# Reshaping a minibinder against a Stappiaceae cAMP receptor protein

We began at an arginine, just beyond the end of a long helix in our target, the cAMP receptor protein from Stappiaceae. Facing it was a three-helix minibinder of 78 residues. Every complex was a model, so structures and binding outcomes alike were predictions rather than measurements.

The target: MTIDAEVQALSRVPLFQGVEPSKLRLLAFISDRMEFQDGEHLCHQGDDGDSAFVVLSGEVAVFVDENEVARVGQYAIIGEIAILCDVPRTATLRSVGTTHILAISKDDFLKLIAEFPKVSLEIMRVLALRLEKTTRELAQARPAST

The starting binder: GLTRLERIELKLARMAASNRRQVEKLADSPNPEGIAEVLKGIHTDMVETLDEYIEEARRTGDKALENLAAQNKAEIIV

Computed backbone of the complex, before any changes:
């Protein structure tokens, strides 16, 4: 995949909306390009988290405690929470078919956030929406008791 | 009195409201270092509070609620 193709892919990641193309080009240039075959692991739950992953093509299955909980595809970013919170990997990530990944180091991701605070605000907005959804679902599912 | 599950649900609702207010405040005056620190705290509090919920659902034997809470936690931490 060419650098121009990677920049176009990064520009389609919703989290990176508003990041100028020259900055996306720098990010793509300094990041690590990885290719995974079907069933290969990007990381294991409990590993030290030193990067976030952008799916350039293909699909990644997400496992927590050996249970598949999600699949993410092209233009998804994953693993950013572990590096932001400085915690071990919270999930095992496994390639489904052939998958191309751009691995963005913790240091580079933090520099991106420092220059483009709107990226962090979008992450916070997504987490707020997930918490609201979780709260509603748990309250609706709780049995009427006592 | 509220049940323990109901108390934890109230805590989650307060966290959601607090998080929404912080997003609005930071959107008006962005501070990159402050945003990252707030995000880390929110994530930590969400995980800890959901772990409390999962443990209580397990203690009461409500497997379906335990599994739903675990699924929601997994969606947050990835």
């Amino acid at each position: 995949m060419t650098i121009d193709a990677e920049v176009q892919a990064l520009s389609r990641v919703p989290l990176f909306q508003g990041v100028e193309p020259s900055k996306l080009r720098l990010l793509a240039f300094i990041s690590d390009r990885m290719e995974f075959q079907d069933g290969e692991h990007l990381c294991h739950q409990g590993d030290d988290g030193d990067s976030a992953f952008v799916v350039l093509s293909g699909e990644v299955a997400v496992f927590v405690d050996e249970n598949e909980v999600a699949r993410v595809g092209q233009y998804a970013i994953i693993g950013e929470i572990a590096i932001l919170c400085d915690v071990p990997r919270t999930a095992t990530l496994r390639s489904v078919g052939t998958t191309h990944i751009l691995a963005i180091s913790k240091d580079d991701f933090l520099k991106l956030i420092a220059e483009f605070p709107k990226v962090s605000l979008e992450i916070m907005r997504v987490l707020a929406l997930r918490l609201e959804k979780t709260t509603r679902e748990l309250a609706q599912a709780r049995p009427a008791s006592t | 009195g509220l049940t323990r599950l109901e108390r934890i649900e109230l805590k989650l609702a307060r966290m959601a409201a607090s998080n929404r207010r912080q997003v609005e405040k930071l959107a008006d005056s962005p501070n990159p270092e402050g945003i990252a620190e707030v995000l880390k705290g929110i994530h930590t509090d969400m995980v800890e509070t959901l772990d409390e919920y999962i443990e209580e659902a397990r203690r009461t034997g409500d497997k379906a609620l335990e599994n739903l809470a675990a699924q929601n936690k997994a969606e947050i931490i990835v």

That arginine was the target's Arg142. Binder helix 1 ran from there along the long helix, helix 2 reached toward the target's Cys85, and helix 3 approached a strand bearing the target's Val69. Mutations were always in the binder, and each variant was built on and compared with the current lead, initially the starting design.

## p.Leu5Gln/p.Pro32Lys/p.Asp62Glu/p.Glu75Pro

On the target, Leu5 touched Arg142, Pro32 touched Ala114, and Asp62 grazed Pro143. Binder Glu75 paired with the target's Lys133 and made a backbone hydrogen bond to its Arg130. The variant scored far below the lead, with no reliable placement. Proline may have disrupted helix 3, though any of the four mutations could have contributed.

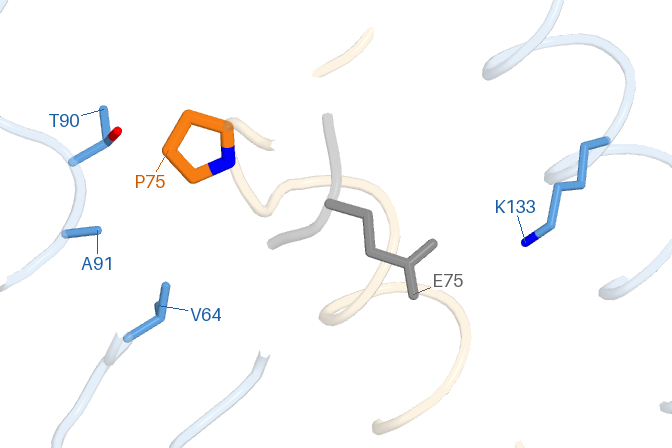
Here p.Glu75Pro is overlaid on the earlier pose near target Val64 and Lys133, with the old side chain gray, the new orange and target residues blue. Here and below, any dashes link polar atoms that lie close in one sampled model; some don't hold up in repeat predictions, and the text doesn't count them.

## p.Glu6Lys/p.His43Gln

Binder Glu6 formed a salt bridge with the target's Arg142, and binder His43 lay against target Ile81 and Cys85. The modelled interaction was essentially unchanged. Lys6 put a positive charge beside the arginine, Gln43 kept only Cys85, and binder Leu2 gained contact with Arg142. That salt bridge seemed dispensable.

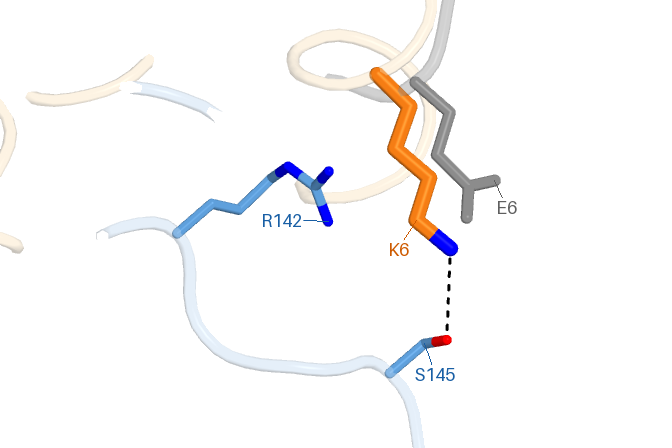
The p.Glu6Lys mutation is shown with target Arg142 and Ser145.

## p.Leu12Met/p.Val23Thr/p.Glu75Lys

In helix 1, Leu12 touched target Leu131 and Thr135, and Val23 met target Met124; in helix 3, Glu75 had its salt bridge. This variant scored level with the lead. Met12 added target Thr134, Thr23 kept its partner, and Lys75 lost the bridge but retained the backbone bond. Another ion pair appeared expendable.

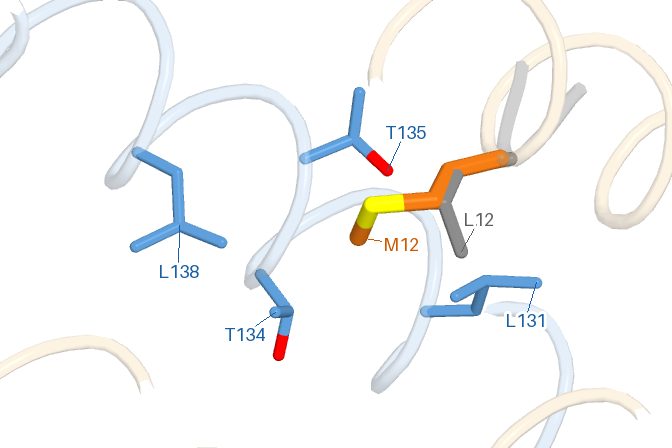
The p.Leu12Met mutation appears with target Leu131, Thr134, Thr135 and Leu138.

## p.Ile42Asn/p.His43Tyr/p.Gln71Phe/p.Val78Ile

In helix 2, Ile42 brushed target Met124 and His43 touched target Ile81 and Cys85. Binder Gln71 hydrogen-bonded to the backbone of target Val69, and the terminal Val78 met target Val62. The modelled interaction got stronger, and this became the current lead.

Tyr43 extended to target Val87, Phe71 rested on Val69 without the hydrogen bond, and Ile78 spanned Val62 and Val69. Asn42 stayed marginal. Larger side chains probably covered these nonpolar patches better, although no single mutation could take the credit.

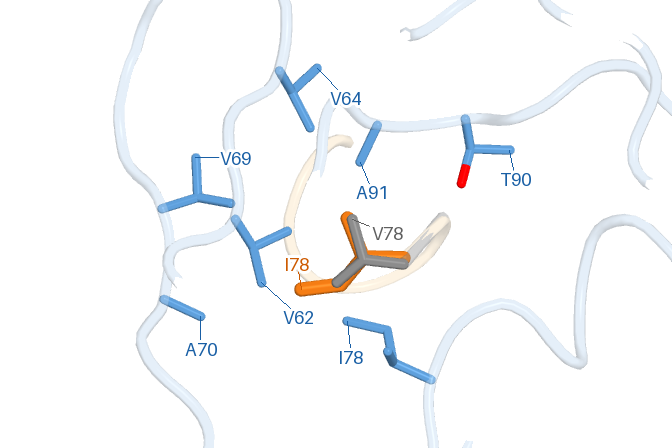
The binder's p.Val78Ile is shown among target Val62, Val64, Val69, Thr90 and Ala91.

## p.Met15Gln/p.Pro30Lys

In the new lead, binder Met15 only skimmed target Leu131, and the loop residue Pro30 had no lasting partner. Predicted binding held steady. Gln15 remained peripheral and Lys30 found nothing to hold, so there was probably little to lose.

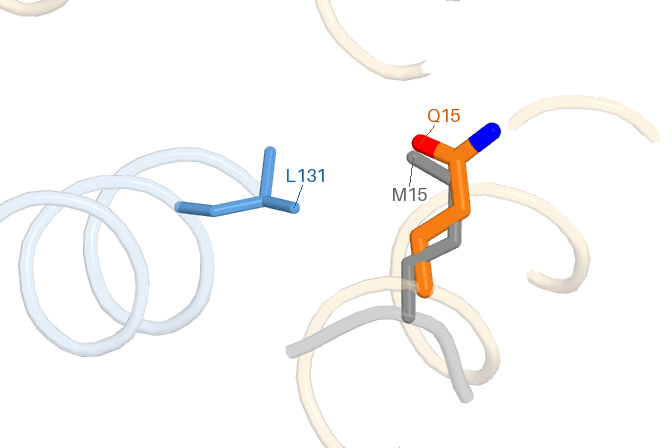
The p.Met15Gln mutation is drawn beside target Leu131.

## p.Leu5Trp/p.Glu9Tyr/p.Leu50Ile

Binder Leu5 and Glu9 both met target Arg142, Glu9 through a salt bridge, while binder Leu50 grazed target Thr134 and Leu138. The result was a poorer predicted binder, and its pose shifted. Ile50 touched Leu138 and Tyr9 stayed against target Ala139 and Arg142, but Trp5 made no stable contact, and binder Glu6 lost the arginine too. Two bulky rings may have fitted this end badly.

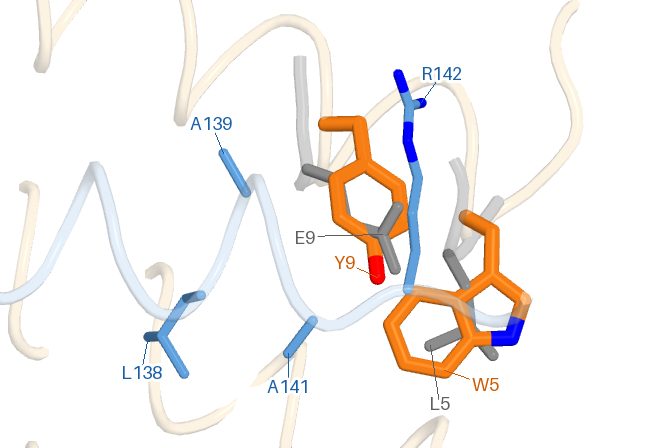
With the old binder overlaid on the new pose, p.Glu9Tyr and p.Leu5Trp appear near target Leu138, Ala139 and Arg142.

## p.Arg20Phe/p.Ile76Thr

Arg20, in helix 1, formed a salt bridge with target Glu132; Ile76, in helix 3, lay against target Arg130 and Leu131. Together the mutations were predicted to stabilize the complex, and both were carried forward.

Phe20 settled onto target Ala128 and Leu129. Thr76 made a backbone hydrogen bond to Arg130 and another bond to target Thr134, which binder Asn72 stopped bonding with. Either nonpolar coverage or the new hydrogen bonding could have supplied the gain.

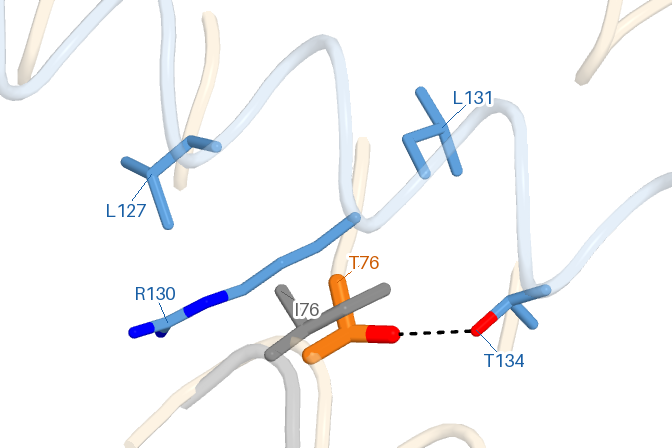
The p.Ile76Thr mutation is shown with target Leu127, Arg130, Leu131 and Thr134.

## p.Pro30Leu/p.Ala36Ile/p.Glu75Gln

Binder Pro30 now touched target Pro117, Ala36 in helix 2 had no steady partner, and Glu75 sat near a like charge, target Glu137. This variant scored above the lead and replaced it.

Leu30 reached target Pro117 and Lys118, while Ile36 brushed target Leu84, Leu110 and Ile113. Gln75 hydrogen-bonded to the backbone of target Val69. Relief of repulsion and extra nonpolar contact were both plausible explanations.

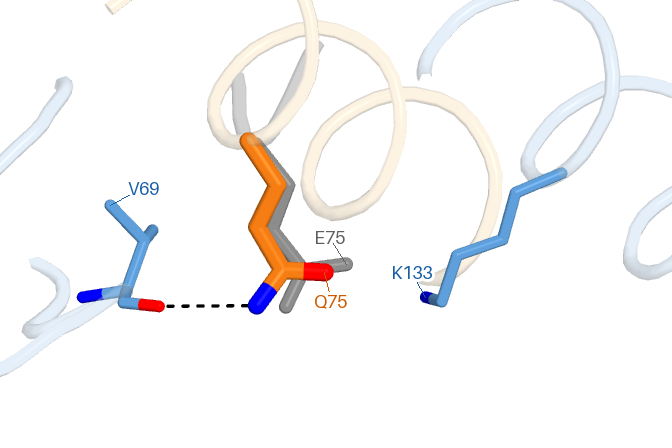
The p.Glu75Gln mutation appears with target Val69 and Lys133.

## p.Glu6His/p.Gln22Ala/p.Lys40Ile/p.Tyr53Ser

On the target, Glu6 engaged Arg142 and Ser145, Gln22 grazed Met124, Lys40 touched Cys85, and Tyr53 covered Leu138. The modelled interaction became much weaker. His6 still hydrogen-bonded to the arginine, and Ala22 and Ile40 kept their neighbours, but Ser53 hardly reached Leu138. Since position 6 had earlier tolerated lysine, losing the tyrosine ring in helix 2 was the likelier cause.

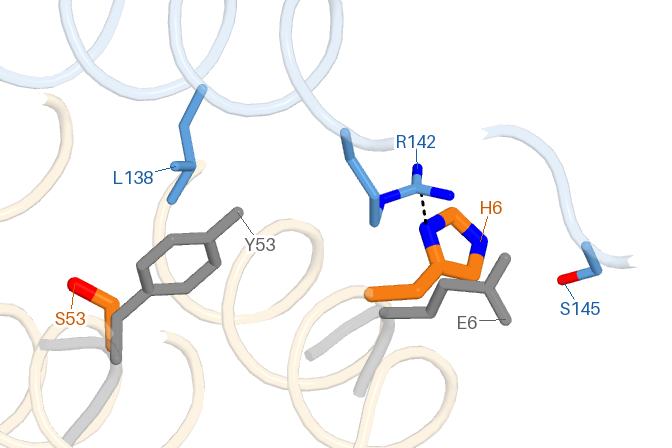
The mutations p.Glu6His and p.Tyr53Ser are drawn with target Leu138, Arg142 and Ser145.

## p.Asn42Tyr/p.Asp62Glu/p.Leu68Pro/p.Ile78Thr

Three of these residues made only glancing target contacts: Asn42 with Met124, Asp62 with Pro143, and Leu68 with Glu137 and Ala141. Binder Ile78 rested on target Val62. The variant was a far poorer predicted binder and could not be placed with confidence. Proline within helix 3 was again a suspect, though p.Asp62Glu had accompanied it both times.

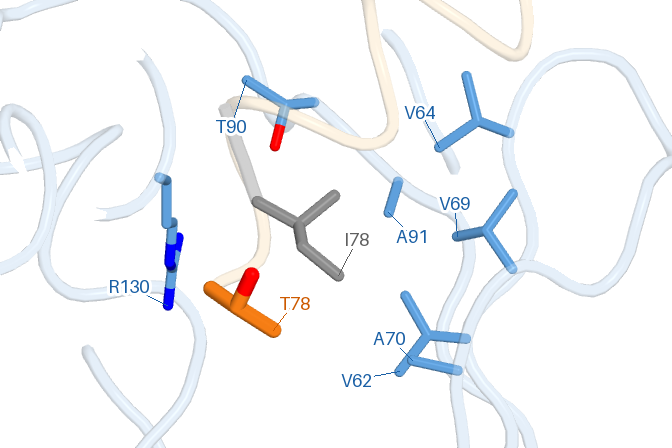
Overlaid on the earlier pose, p.Ile78Thr is shown near target Val62, Val69 and Thr90.

## p.Leu5Glu/p.Phe20Tyr/p.Phe71Asn/p.Ala74Gly

Binder Leu5 touched target Arg142, and Phe20 covered target Ala128, Leu129 and Glu132. In helix 3, Phe71 met target Val69, and Ala74 met that valine and Val64. These mutations were predicted to destabilize the complex. Tyr20 gained a hydrogen bond to Glu132 but lost Leu129, while Glu5, Asn71 and Gly74 only skimmed their partners. One new bond apparently could not repay so much lost packing.

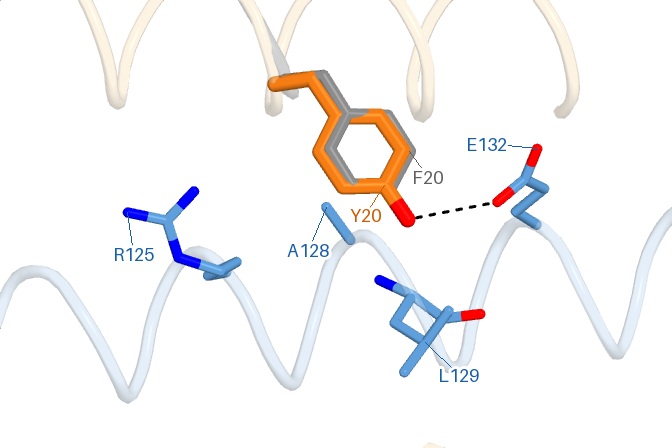
The p.Phe20Tyr mutation appears with target Arg125, Ala128, Leu129 and Glu132.

## p.Thr3Ser/p.Glu9Asp/p.Asn72Arg/p.Ile78Val

On the target, Thr3 grazed Ser145, Glu9 paired with Arg142, Asn72 touched Thr134, and Ile78 met Val62. Predicted binding stayed about the same. Ser3 and Asp9 preserved their contacts, and Val78 added target Thr90, Ala91 and a backbone bond to Arg130. Arg72 bonded to Thr134 and formed a salt bridge with target Glu137, but approached target Lys133, whose like charge may have offset the gains.

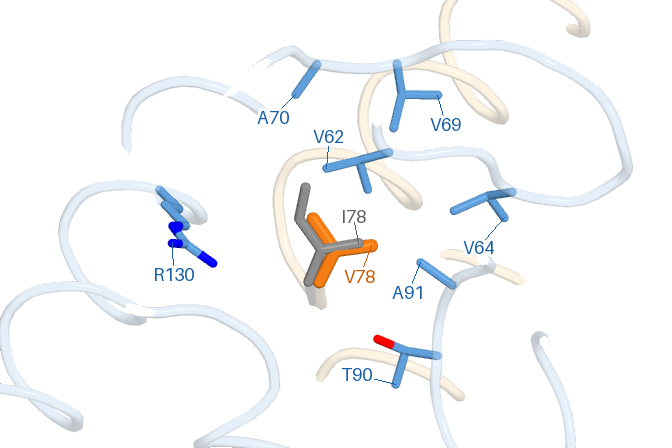
The p.Ile78Val mutation is drawn with target Val62, Thr90, Ala91 and Arg130.

## p.Ala16Trp/p.Phe20Leu/p.Gln75Trp

Binder Ala16 faced target Leu131 and Glu132, next to the patch under Phe20, while Gln75 bonded to the target's Val69 backbone. The variant scored on a par with the lead. Trp16 added target Thr135, Leu20 retained target Ala128 and Leu129, and Trp75 exchanged the hydrogen bond for contact with target Arg130 and Lys133. There seemed to be room for bulk, but no net reward.

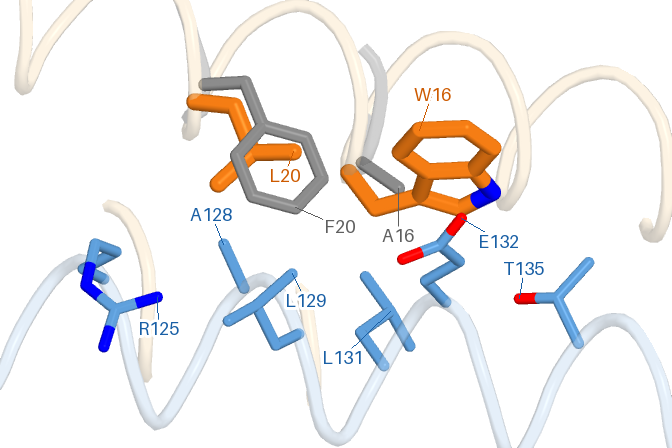
The mutations p.Phe20Leu and p.Ala16Trp appear with target Ala128, Leu129, Leu131, Glu132 and Thr135.

## p.Glu6Val/p.Ala16Val/p.Leu50Asp

On the target, Glu6 held Arg142 and Ser145, Ala16 touched Leu131 and Glu132, and Leu50 brushed Thr134 and Leu138. The modelled interaction weakened sharply, leaving no trustworthy pose. Size at position 16 was an unlikely culprit, since tryptophan had fitted. Valine's modest helix propensity, or a charge replacing leucine in helix 2, may have unsettled the binder.

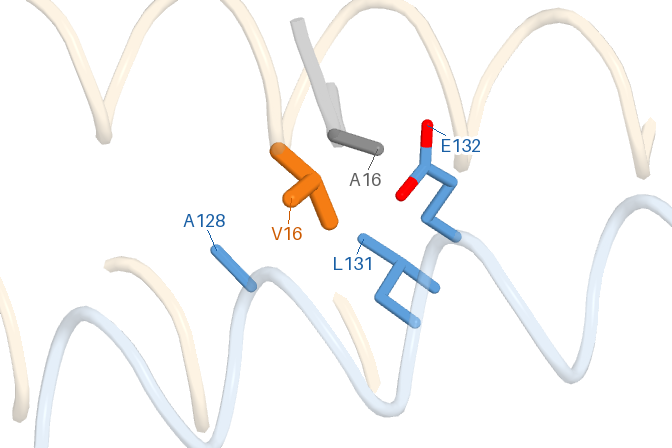
Overlaid on the earlier pose, p.Ala16Val is shown with target Ala128, Leu131 and Glu132.

## p.Leu5Asp/p.Val23Ala/p.Ile36Tyr

Binder Leu5 lay against target Arg142, Val23 against target Met124 and Arg125, and Ile36 lightly against target Leu84, Leu110 and Ile113. The variant fell far below the lead in predicted binding, without a dependable placement. Tyrosine may have crowded its niche while the other mutations removed packing, but no contacts were available to settle this.

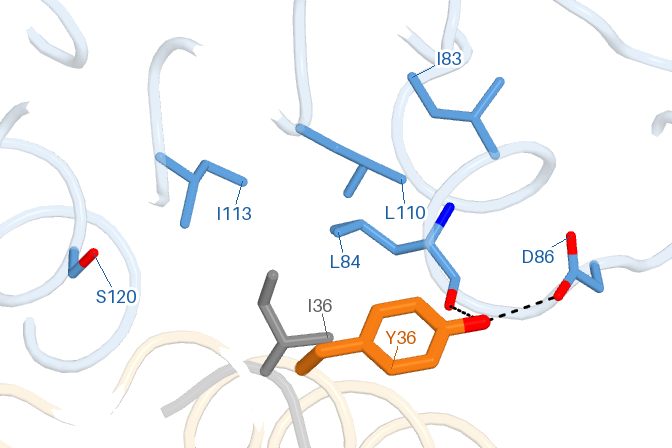
The p.Ile36Tyr mutation is drawn among target Leu84, Leu110, Ile113 and Ser120.

## p.Lys40Trp/p.Leu65Trp/p.Thr76Asp/p.Ile78Asp

On the target, Lys40 touched Cys85, Leu65 touched Ala141, Thr76 bonded to Arg130 and Thr134, and Ile78 met Val62. The set was predicted to destabilize the complex severely, and no convincing pose emerged. Two carboxylates near nonpolar surface were probably costly to shield from water, and the tryptophans may have clashed.

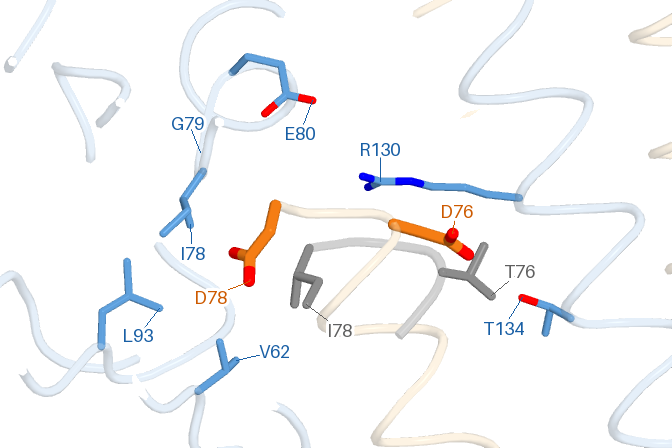
The binder's p.Ile78Asp and p.Thr76Asp appear near target Val62, Glu80, Arg130 and Thr134.

## The design and its target

The best design combined p.Arg20Phe/p.Pro30Leu/p.Ala36Ile/p.Ile42Asn/p.His43Tyr/p.Gln71Phe/p.Glu75Gln/p.Ile76Thr/p.Val78Ile. It was a far better predicted binder than the start, with a confidently modelled interface.

Its sequence: GLTRLERIELKLARMAASNFRQVEKLADSLNPEGIIEVLKGNYTDMVETLDEYIEEARRTGDKALENLAAFNKAQTII

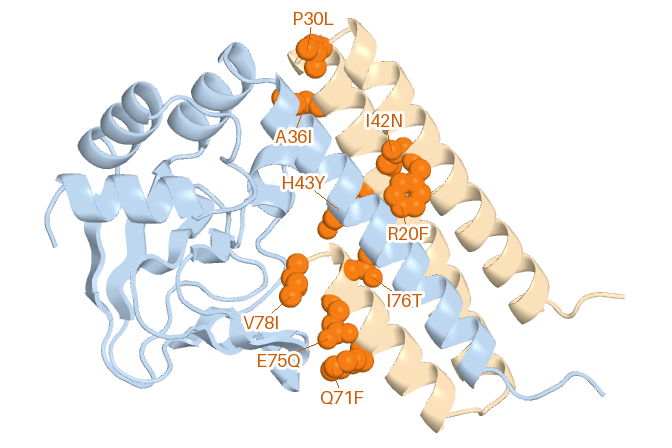
The whole complex shows the target in pale blue and the binder in pale orange, with side chains that differ from the start as orange spheres.

Although no mutation was tested alone, the predictions favored broad nonpolar coverage. Binder Val23, Leu26, Ile35, Val38 and Leu39 surrounded the target's Met124. Phenylalanine or leucine at binder position 20 suited target Ala128 and Leu129, Tyr43 suited target Ile81, Cys85 and Val87, and Tyr53 covered target Leu138. The target's strand valines were served by Phe71, Ala74 and isoleucine or valine at 78, and its Pro117 by Leu30.

Among polar contacts, the models favored neutral hydrogen bonders, with binder Thr76 against target Arg130 and Thr134, and Gln75 against the target's Val69 backbone. Salt bridges were often expendable. At the target's Arg142, where we began, the predictions favored keeping Leu5, since every variant replacing it lost ground, along with an acid at position 9. They argued against proline in helix 3, aspartate at 50, 76 or 78, and trimming the side chains that covered the target's nonpolar patches.